Student: The target is an IS200/IS605 family transposase from Bacteroidota, possibly just one domain of it: MSHSKTKIWIHAVFSSKDRQPLIQKKVRMILYPLIREQLTASGCYVDCINGVEDHIHILFLLNPQVAISDLMKHVKGSSSHEINRQNLIPEKFAWQTGYGAFSISESQIGRVRQYIANQEQHHRKMTFAEEYSQFMKNYGLIIDPDNGEINR

The starting design is an 83-residue minibinder: MTLRELLKRYFEEARKNPPGYVDFIEDGGEYVFEFSEDEESKAARRKVLRELGVPEEDIELFFDPDFFLLFLEELEKEQKEKQ

Predicted complex (target, then binder):
Amino acid sequence: MSHSKTKIWIHAVFSSKDRQPLIQKKVRMILYPLIREQLTASGCYVDCINGVEDHIHILFLLNPQVAISDLMKHVKGSSSHEINRQNLIPEKFAWQTGYGAFSISESQIGRVRQYIANQEQHHRKMTFAEEYSQFMKNYGLIIDPDNGEINR
Amino acid sequence: MTLRELLKRYFEEARKNPPGYVDFIEDGGEYVFEFSEDEESKAARRKVLRELGVPEEDIELFFDPDFFLLFLEELEKEQKEKQ
Repeated sequence: MSHSKTKIWIHAVFSSKDRQPLIQKKVRMILYPLIREQLTASGCYVDCINGVEDHIHILFLLNPQVAISDLMKHVKGSSSHEINRQNLIPEKFAWQTGYGAFSISESQIGRVRQYIANQEQHHRKMTFAEEYSQFMKNYGLIIDPDNGEINR
Repeated sequence: MTLRELLKRYFEEARKNPPGYVDFIEDGGEYVFEFSEDEESKAARRKVLRELGVPEEDIELFFDPDFFLLFLEELEKEQKEKQ
């Protein structure tokens, strides 16, 4: 078909199951290199990986010959398996079902890279409960302030 | 309307705006959100949010990737309720 190269930049995001704060330093030390290795082995170029204790962001250039759903399924599956195999934490590690994937134009790569680099600083200034409290008032929802869950 | 109902309507309407790619699919037990981050797509999505009645101060929440982690949680709870 087209012989021109298509660049597909992806910003992926996914969290630990129930947002458990399990991605601390010792888990991160295994998790981030493993994810980078898996994506690289699939022909992707990883720009950056960062996150906080309950979720992770990845900015990468997608191999156009690989379906992103297959890639994410593999990365999430192999990383959770390895964390549990190594017995790094007493809890069983699991990912939340699902993920977000955002195609990023080349003009936005710098903005997204900076957003990902600043994840810890971003979440120290405002909790989920603070960000959503005003929003939830507008829609009549009750948020549990301890974990940010929506009560219906 | 609930957050779940708002997001469902948002995805239904945003999918109809052809300058950007917006999809919400179930694939192998996973839910995937795909958004184009180009300015035309974002402008079209902001217009949809305004038409749905989202206040201006809340519109930017829909462009924060972390916000959609809440939506994934709601979908996971919904699936457990149906099993």

How does it sit?

Tutor: The structures are predicted, and every change in binding is a model's assessment of them, not a measurement. The binder's second strand pairs with the backbone of target Tyr99, Ala101 and Ser103. From its fourth helix, Asp66 hydrogen-bonds to target His55, His57, Tyr115 and His123, Leu69 rests against target Val13, Phe14 and Ser15, and Glu73 forms a salt bridge with target Arg19. Its first and third helices cover a helical patch around target Phe135.

Student: What does the trial of Tyr31Gln + Lys77Tyr do to the binder?

Tutor: Predicted binding is weaker, so the starting design remains our template, the best design so far. Binder Tyr31 pairs with the backbone of target Tyr99, while Lys77, in the fourth helix, has no lasting partner. The variant cannot be placed reliably, leaving the cause uncertain.

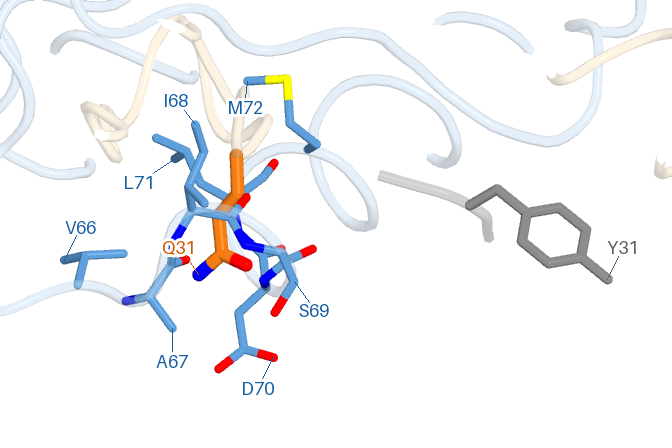
Tyr31Gln is overlaid on the earlier pose near target Ile68 and Ser69, with the old side chain gray, the new one orange and target residues blue. In every panel, a dashed line is a polar contact in that particular model; the discussion ignores those that don't recur across predictions.

Student: And Leu61Met + Phe68Ile?

Tutor: The pair is computed to be favorable and enters the template. In the third helix, Met61 keeps leucine's contact with target Phe135 and also reaches Tyr132. Binder Ile68 stays against target Phe102 and adds Gly100. Flexible methionine and compact isoleucine may fit these aromatic surfaces better, though neither can be credited alone.

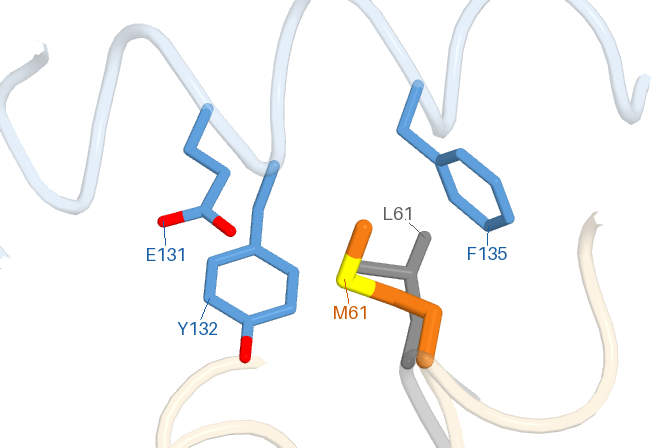
Leu61Met is shown with target Glu131, Tyr132 and Phe135.

Student: What about Phe35Leu + Asp58Gln?

Tutor: Predicted binding is essentially unchanged, and the template stays. Strand residue 35 still touches target Phe102 but loses its backbone pairing with Ala101 and Ser103. In the third helix, Asp58 lies against target Phe135 and Tyr139, whereas glutamine only grazes Asn138. New contacts elsewhere, including binder Glu74 with target Tyr132, may compensate.

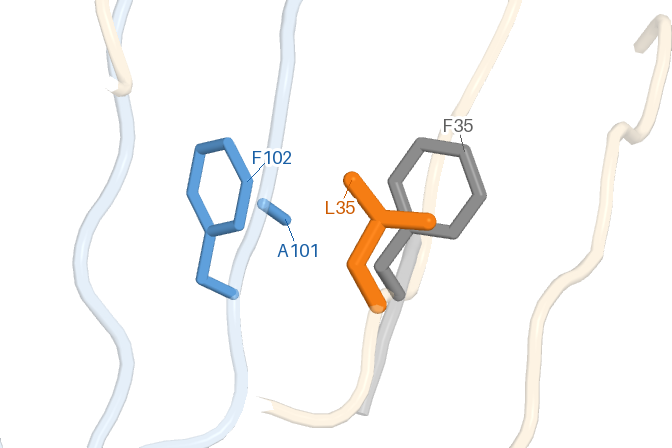
Phe35Leu appears beside target Ala101 and Phe102.

Student: How does Ser36Thr + Glu39Asp + Arg50Ala + Asp66His fare?

Tutor: It is inferior by the score, with no dependable pose. Binder Ser36 only brushes target Ser103, and the second helix's Glu39 and Arg50 have no steady target partners. That makes Asp66His my suspect, since a bulky ring replaces a small carboxylate suited to the target's cluster of histidines.

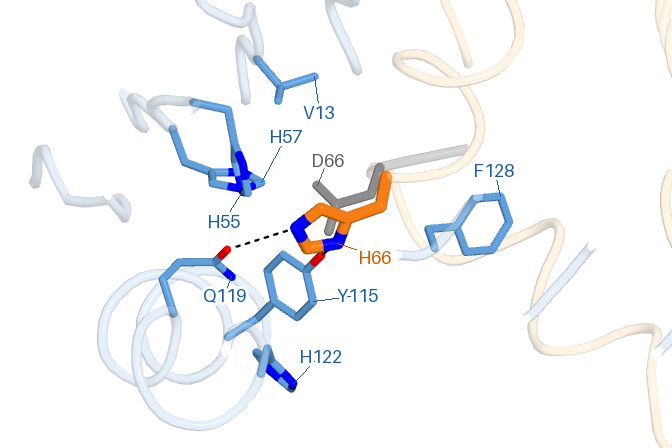
Asp66His is drawn among target His55, His57, Tyr115 and His122.

Student: And Pro18Gly + Glu30Gly + Ile68Phe + Leu70Lys?

Tutor: These are expected to reduce affinity, and no trustworthy pose emerges. Loop residue Pro18 has no stable contact, but Glu30Gly removes the charge that pairs with target Lys76. Position 68 regains its earlier ring, and lysine brings a charge where Leu70 meets target Phe128 and Tyr132. Any of these could contribute.

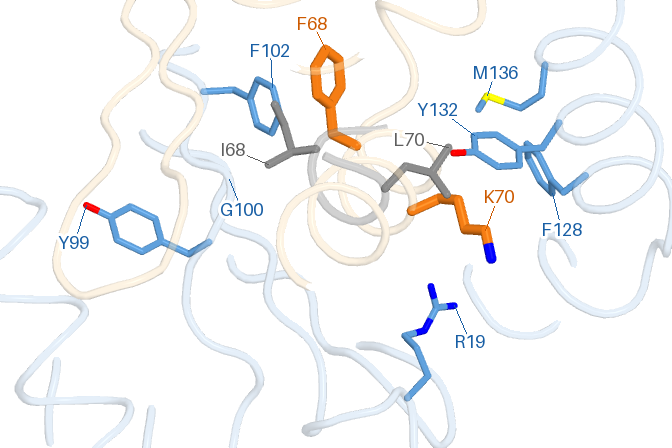
Leu70Lys and Ile68Phe are shown with target Phe102, Phe128 and Tyr132.

Student: What comes of Met1Trp + Phe33Ile + Glu34Ile + Phe62Met?

Tutor: The modelled interaction gets stronger, and all four carry forward. At the binder's tip, Met1 skims target Ile142, whereas the larger tryptophan rests on Ile143. Third-helix residue 62 moves from target Tyr139 to Phe135. In the strand, Ile33 keeps its backbone bond to target Ala101 but loses that to Tyr99, and position 34 remains marginal. Isoleucine's preference for strands may help, as may the new hydrophobic packing.

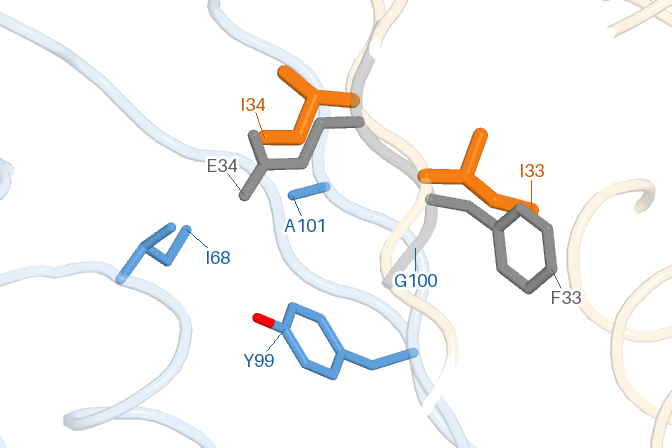
Phe33Ile and Glu34Ile appear near target Ile68, Tyr99 and Ala101.

Student: What about Leu70Ala + Leu72Ala + Glu73Pro + Lys80Leu?

Tutor: Predicted binding is far weaker, and the placement is unreliable. The alanines trim away side chains that meet target Tyr132, Phe135 and Met136 from position 70, and Gly98 and Tyr99 from position 72. Proline cannot form the salt bridge to target Arg19 and may distort the fourth helix. Any relief from removing binder Lys80's charge near target Lys17 is insufficient.

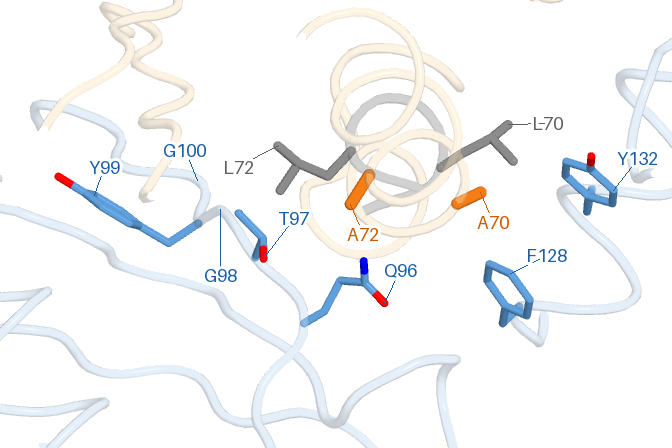
Leu72Ala and Leu70Ala are drawn with target Gly98, Tyr99 and Tyr132.

Student: And Ile33Leu + Leu72Ser?

Tutor: This is computed to be strongly unfavorable. Binder Leu33 pairs with the backbone of target Tyr99 as well as Ala101, so the strand appears intact. Ser72 still touches target Gly98 but gives up leucine's packing against Tyr99. Uncovering that ring is a plausible cause, although position 33 may share the blame.

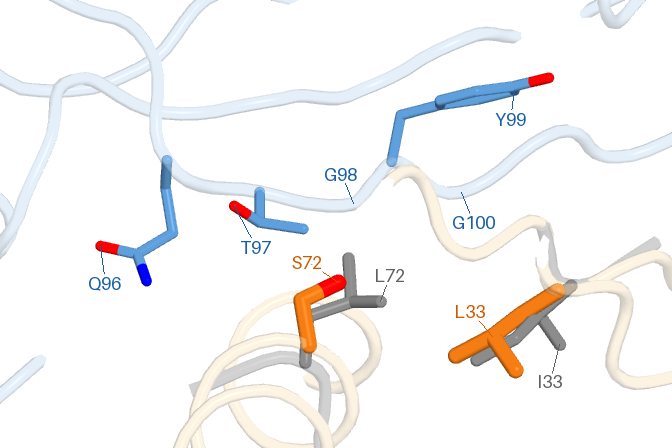
Leu72Ser and Ile33Leu are shown along target Gly98, Tyr99 and Gly100.

Student: How does Leu3Glu + Phe67Ile + Leu69Met + Lys80Arg compare?

Tutor: The modelled interaction gets weaker. Binder position 3, in the first helix, and position 67 both leave target Phe135 and meet Tyr132, with Glu3 bringing charge to a hydrophobic patch. Met69 loses leucine's contacts with target Phe14 and Phe128, and Arg80 preserves the like charge near target Lys17. Poorer packing may be responsible.

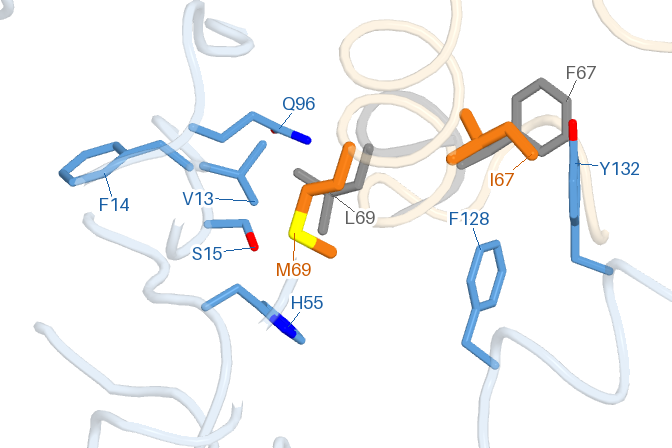
Leu69Met and Phe67Ile appear with target Val13, Phe14, Phe128 and Tyr132.

Student: What does Phe35Leu do alone?

Tutor: It is expected to enhance affinity and joins the template. Both residues pair with the backbone of target Ala101 and Ser103 and lie against Phe102, so the contacts do not explain the gain. Its earlier neutral trial involves both Asp58Gln and a different template.

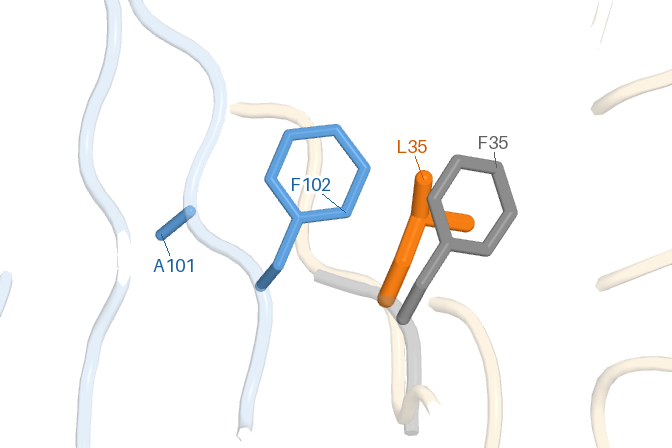
Phe35Leu is drawn next to target Ala101 and Phe102.

Student: And Leu69Tyr + Glu76Ile?

Tutor: That pair is far inferior by the score. Binder Tyr69 keeps leucine's partners and adds target Phe128, but its ring may crowd the site. Farther along the helix, Ile76 still touches target Thr97 while losing glutamate's hydrogen bonds to it and the salt bridge to target Lys17. The two effects cannot be separated here.

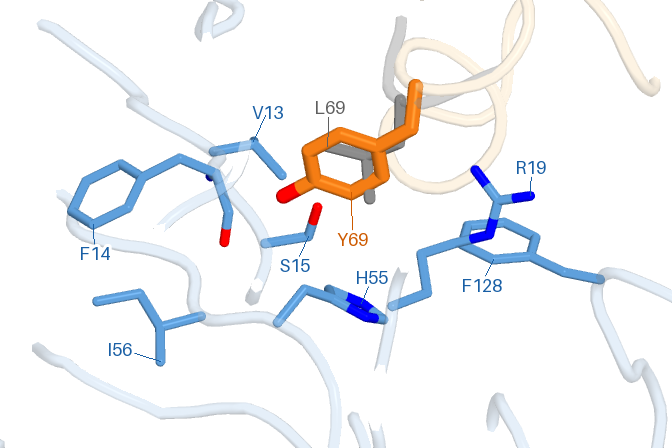
Leu69Tyr is shown among target Val13, Phe14, Ser15, His55 and Phe128.

Student: What about Glu73Asp?

Tutor: It is computed to be neutral and is not kept. The shorter acid trades the salt bridge with target Arg19 for a hydrogen bond to target Gln96, perhaps an even exchange.

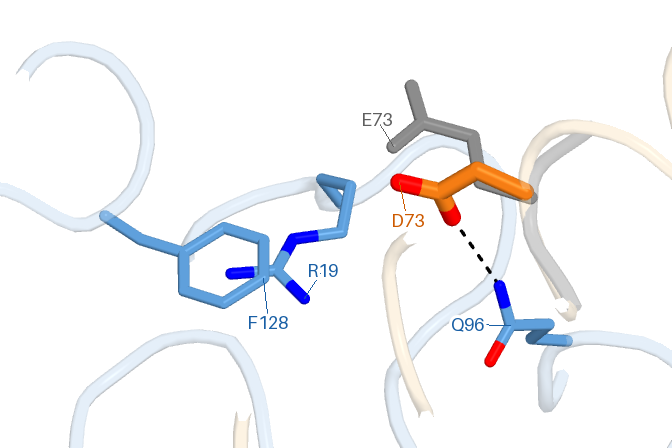
Glu73Asp appears with target Arg19 and Gln96.

Student: And Asp58Gln + Glu73Asp?

Tutor: The modelled interaction holds about level, so the template stands. Binder Gln58 keeps aspartate's packing against target Phe135, Asn138 and Tyr139, and hydrogen-bonds to the backbone there. Asp73 now reaches both target Arg19 and Gln96. Extra polar contacts may only repay the cost of displacing water.

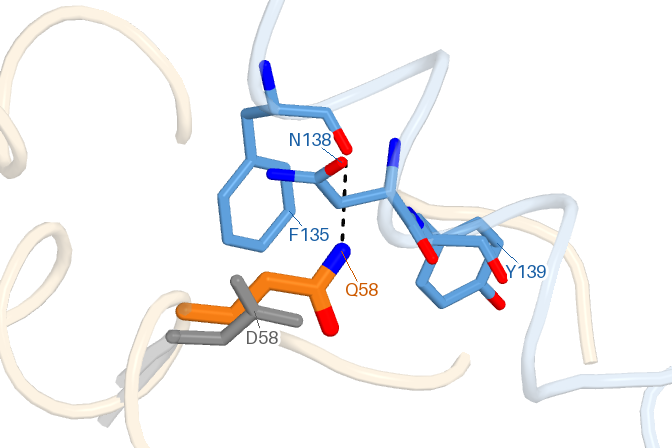
Asp58Gln is drawn beside target Phe135, Asn138 and Tyr139.

Student: What happens with Val32Ser?

Tutor: Predicted binding is stronger, giving a new template. Valine simply rests against target Tyr99, while serine keeps that contact and adds a hydrogen bond. Its neighbors Glu30 and Tyr31 gain contacts with target Gly98 and Thr97, respectively. A small hydroxyl side chain seems to suit this strand position.

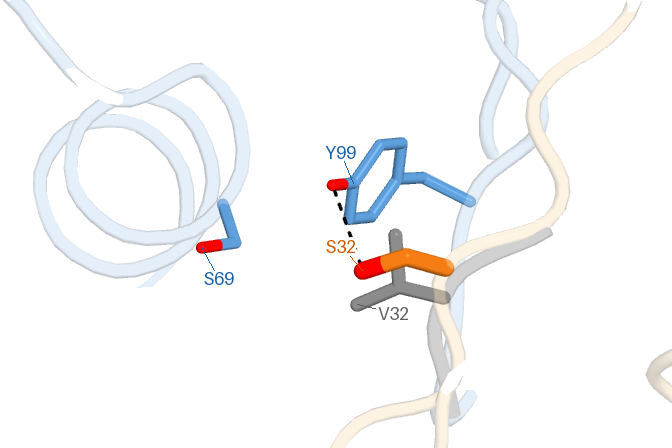
Val32Ser is shown near target Ser69 and Tyr99.

Student: How about Ile34Val + Leu35Ile + Ile68Leu + Glu76Asn?

Tutor: The set is computed to be unfavorable. Binder position 34 stays peripheral, Ile35 retains leucine's contacts, and Leu68 adds target Gly100 to Phe102. Asn76 hydrogen-bonds to target Thr97 but loses the salt bridge to Lys17. The whole binder also shifts, so modest shape changes may be adding up.

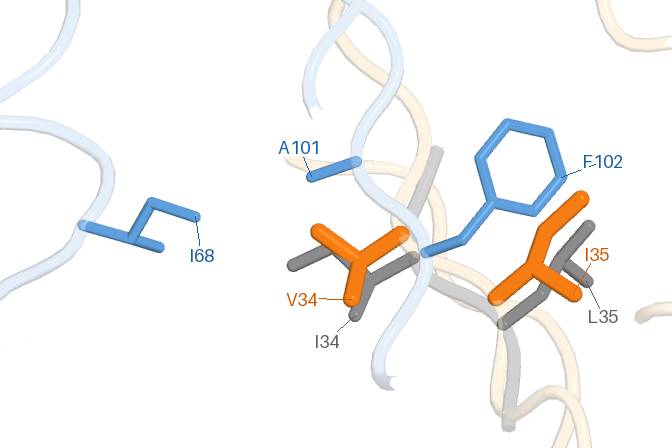
Leu35Ile and Ile34Val appear with target Ile68, Ala101 and Phe102.

Student: And Leu3Tyr + Glu37Val + Leu52Met + Met62Tyr?

Tutor: The modelled interaction gets much weaker. In the loop after the strand, Val37 gains target Gln108 but loses the backbone bond to Ser103. Binder Tyr3 keeps target Phe135 while losing Met136 and Tyr139. Position 62 stays on target Phe135, and the second helix's position 52 still lacks a steady partner. The pose moves, perhaps because the strand's end loosens or the tyrosines need room.

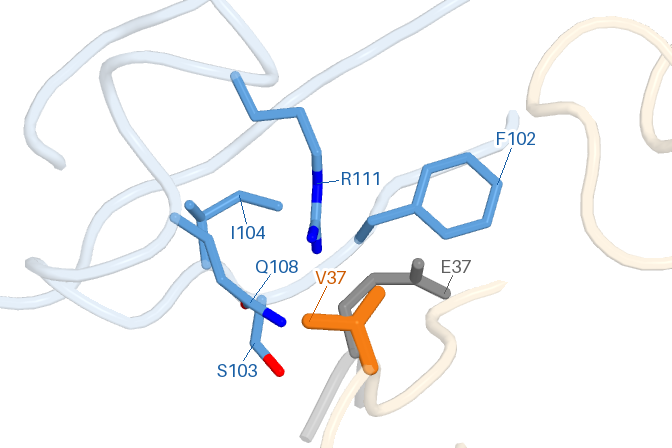
Glu37Val is drawn with target Ser103, Ile104, Gln108 and Arg111.

Student: What does Glu37Asp + Leu70Val + Glu73Asp + Glu76Ala do?

Tutor: It is superior by the score and becomes the template. Binder Asp37 leaves target Phe102, keeps Ser103 and Ile104, and makes a salt bridge to Arg111 that the previous template lacks. Val70 holds target Tyr132 but releases Met136, and Asp73 adds target Gln96 to Arg19. Ala76 gives up its bonds to target Lys17 and Thr97, but also removes a like charge near target Asp18. No substitution earns sole credit, though Glu76 is evidently dispensable here, which casts more suspicion on Leu69Tyr in the earlier pair.

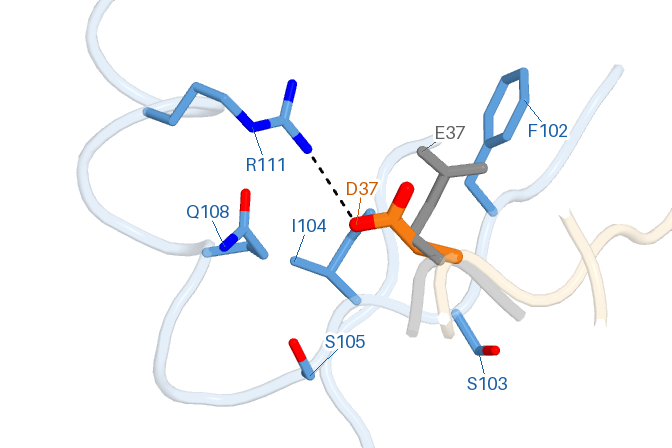
Glu37Asp is shown beside target Ser103, Ile104 and Arg111.

Student: And Trp1Val + Ile33Phe?

Tutor: They are expected to reduce affinity sharply. Binder Trp1 has a backbone bond to target Gly140, whereas valine touches Ile143 instead. Position 33 pairs with target Tyr99 and Ala101 either way. Farther off, binder Asp66 loses its bond to target His122 and its backbone bond to Tyr115. The local contacts hardly explain so large a drop.

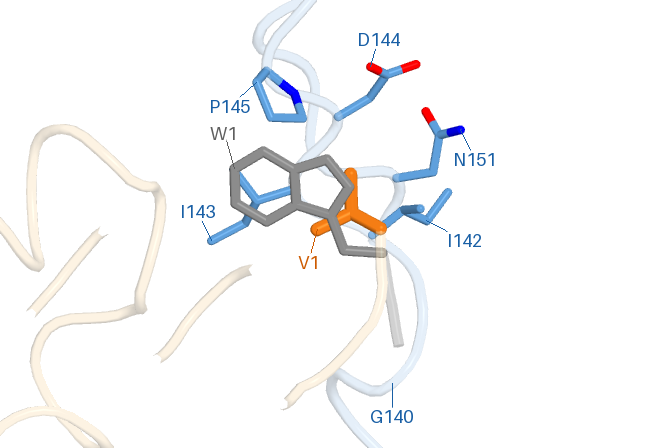
Trp1Val appears near target Gly140, Ile142 and Ile143.

Student: What about Asp73Pro?

Tutor: Predicted binding is far weaker. Aspartate's salt bridge to target Arg19 and hydrogen bond to target Gln96 vanish, and proline finds no lasting partner. It also lacks the backbone NH that a helix uses, so it may unsettle the fourth helix, consistent with binder Asp66 losing contacts with target His122 and His123.

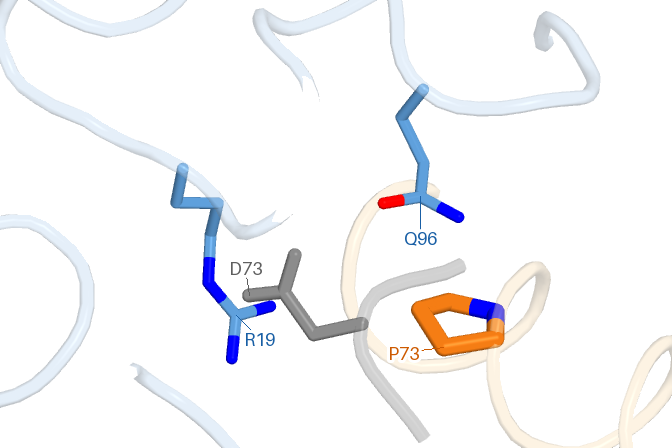
Asp73Pro is drawn with target Arg19 and Gln96.

Student: Which design is best overall?

Tutor: It is the template carrying Met1Trp + Val32Ser + Phe33Ile + Glu34Ile + Phe35Leu + Glu37Asp + Leu61Met + Phe62Met + Phe68Ile + Leu70Val + Glu73Asp + Glu76Ala. Its predicted binding is far stronger than the starting design's, and its interface is modelled with confidence.

Its sequence is: WTLRELLKRYFEEARKNPPGYVDFIEDGGEYSIILSDDEESKAARRKVLRELGVPEEDIEMMFDPDFILVFLDELAKEQKEKQ

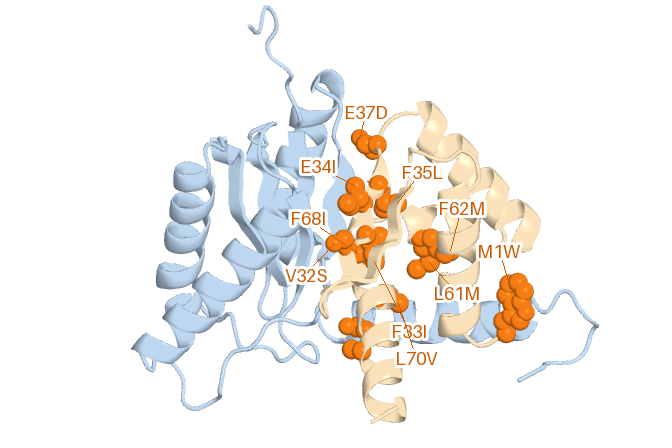
The whole final complex shows the target in pale blue and the binder in pale orange, with side chains that differ from the start as orange spheres.

Student: So what does this target want from a binder?

Tutor: The predictions favor a strand paired with target Tyr99, Ala101 and Ser103, flanked by acids at binder positions 30 and 37 for target Lys76 and Arg111. Serine at 32 and leucine at 35 have the clearest support, since each improves predicted binding alone. Isoleucine at 33 is supported only by combined substitutions.

In the fourth helix, they favor Asp66 facing the target's histidines, isoleucine at 68, leucines at 69 and 72, and either acid at 73 for target Arg19. Hydrophobic side chains at binder positions 3, 61, 67 and 70 cover the patch around target Tyr132, Phe135 and Met136, with the binder's Trp1 nearby.

They most clearly disfavor proline at 73. With less certainty, because these changes come in groups, they also argue against replacing Asp66, putting a ring at 69, shrinking Leu72, or bringing charge into the hydrophobic patch at 3 or 70.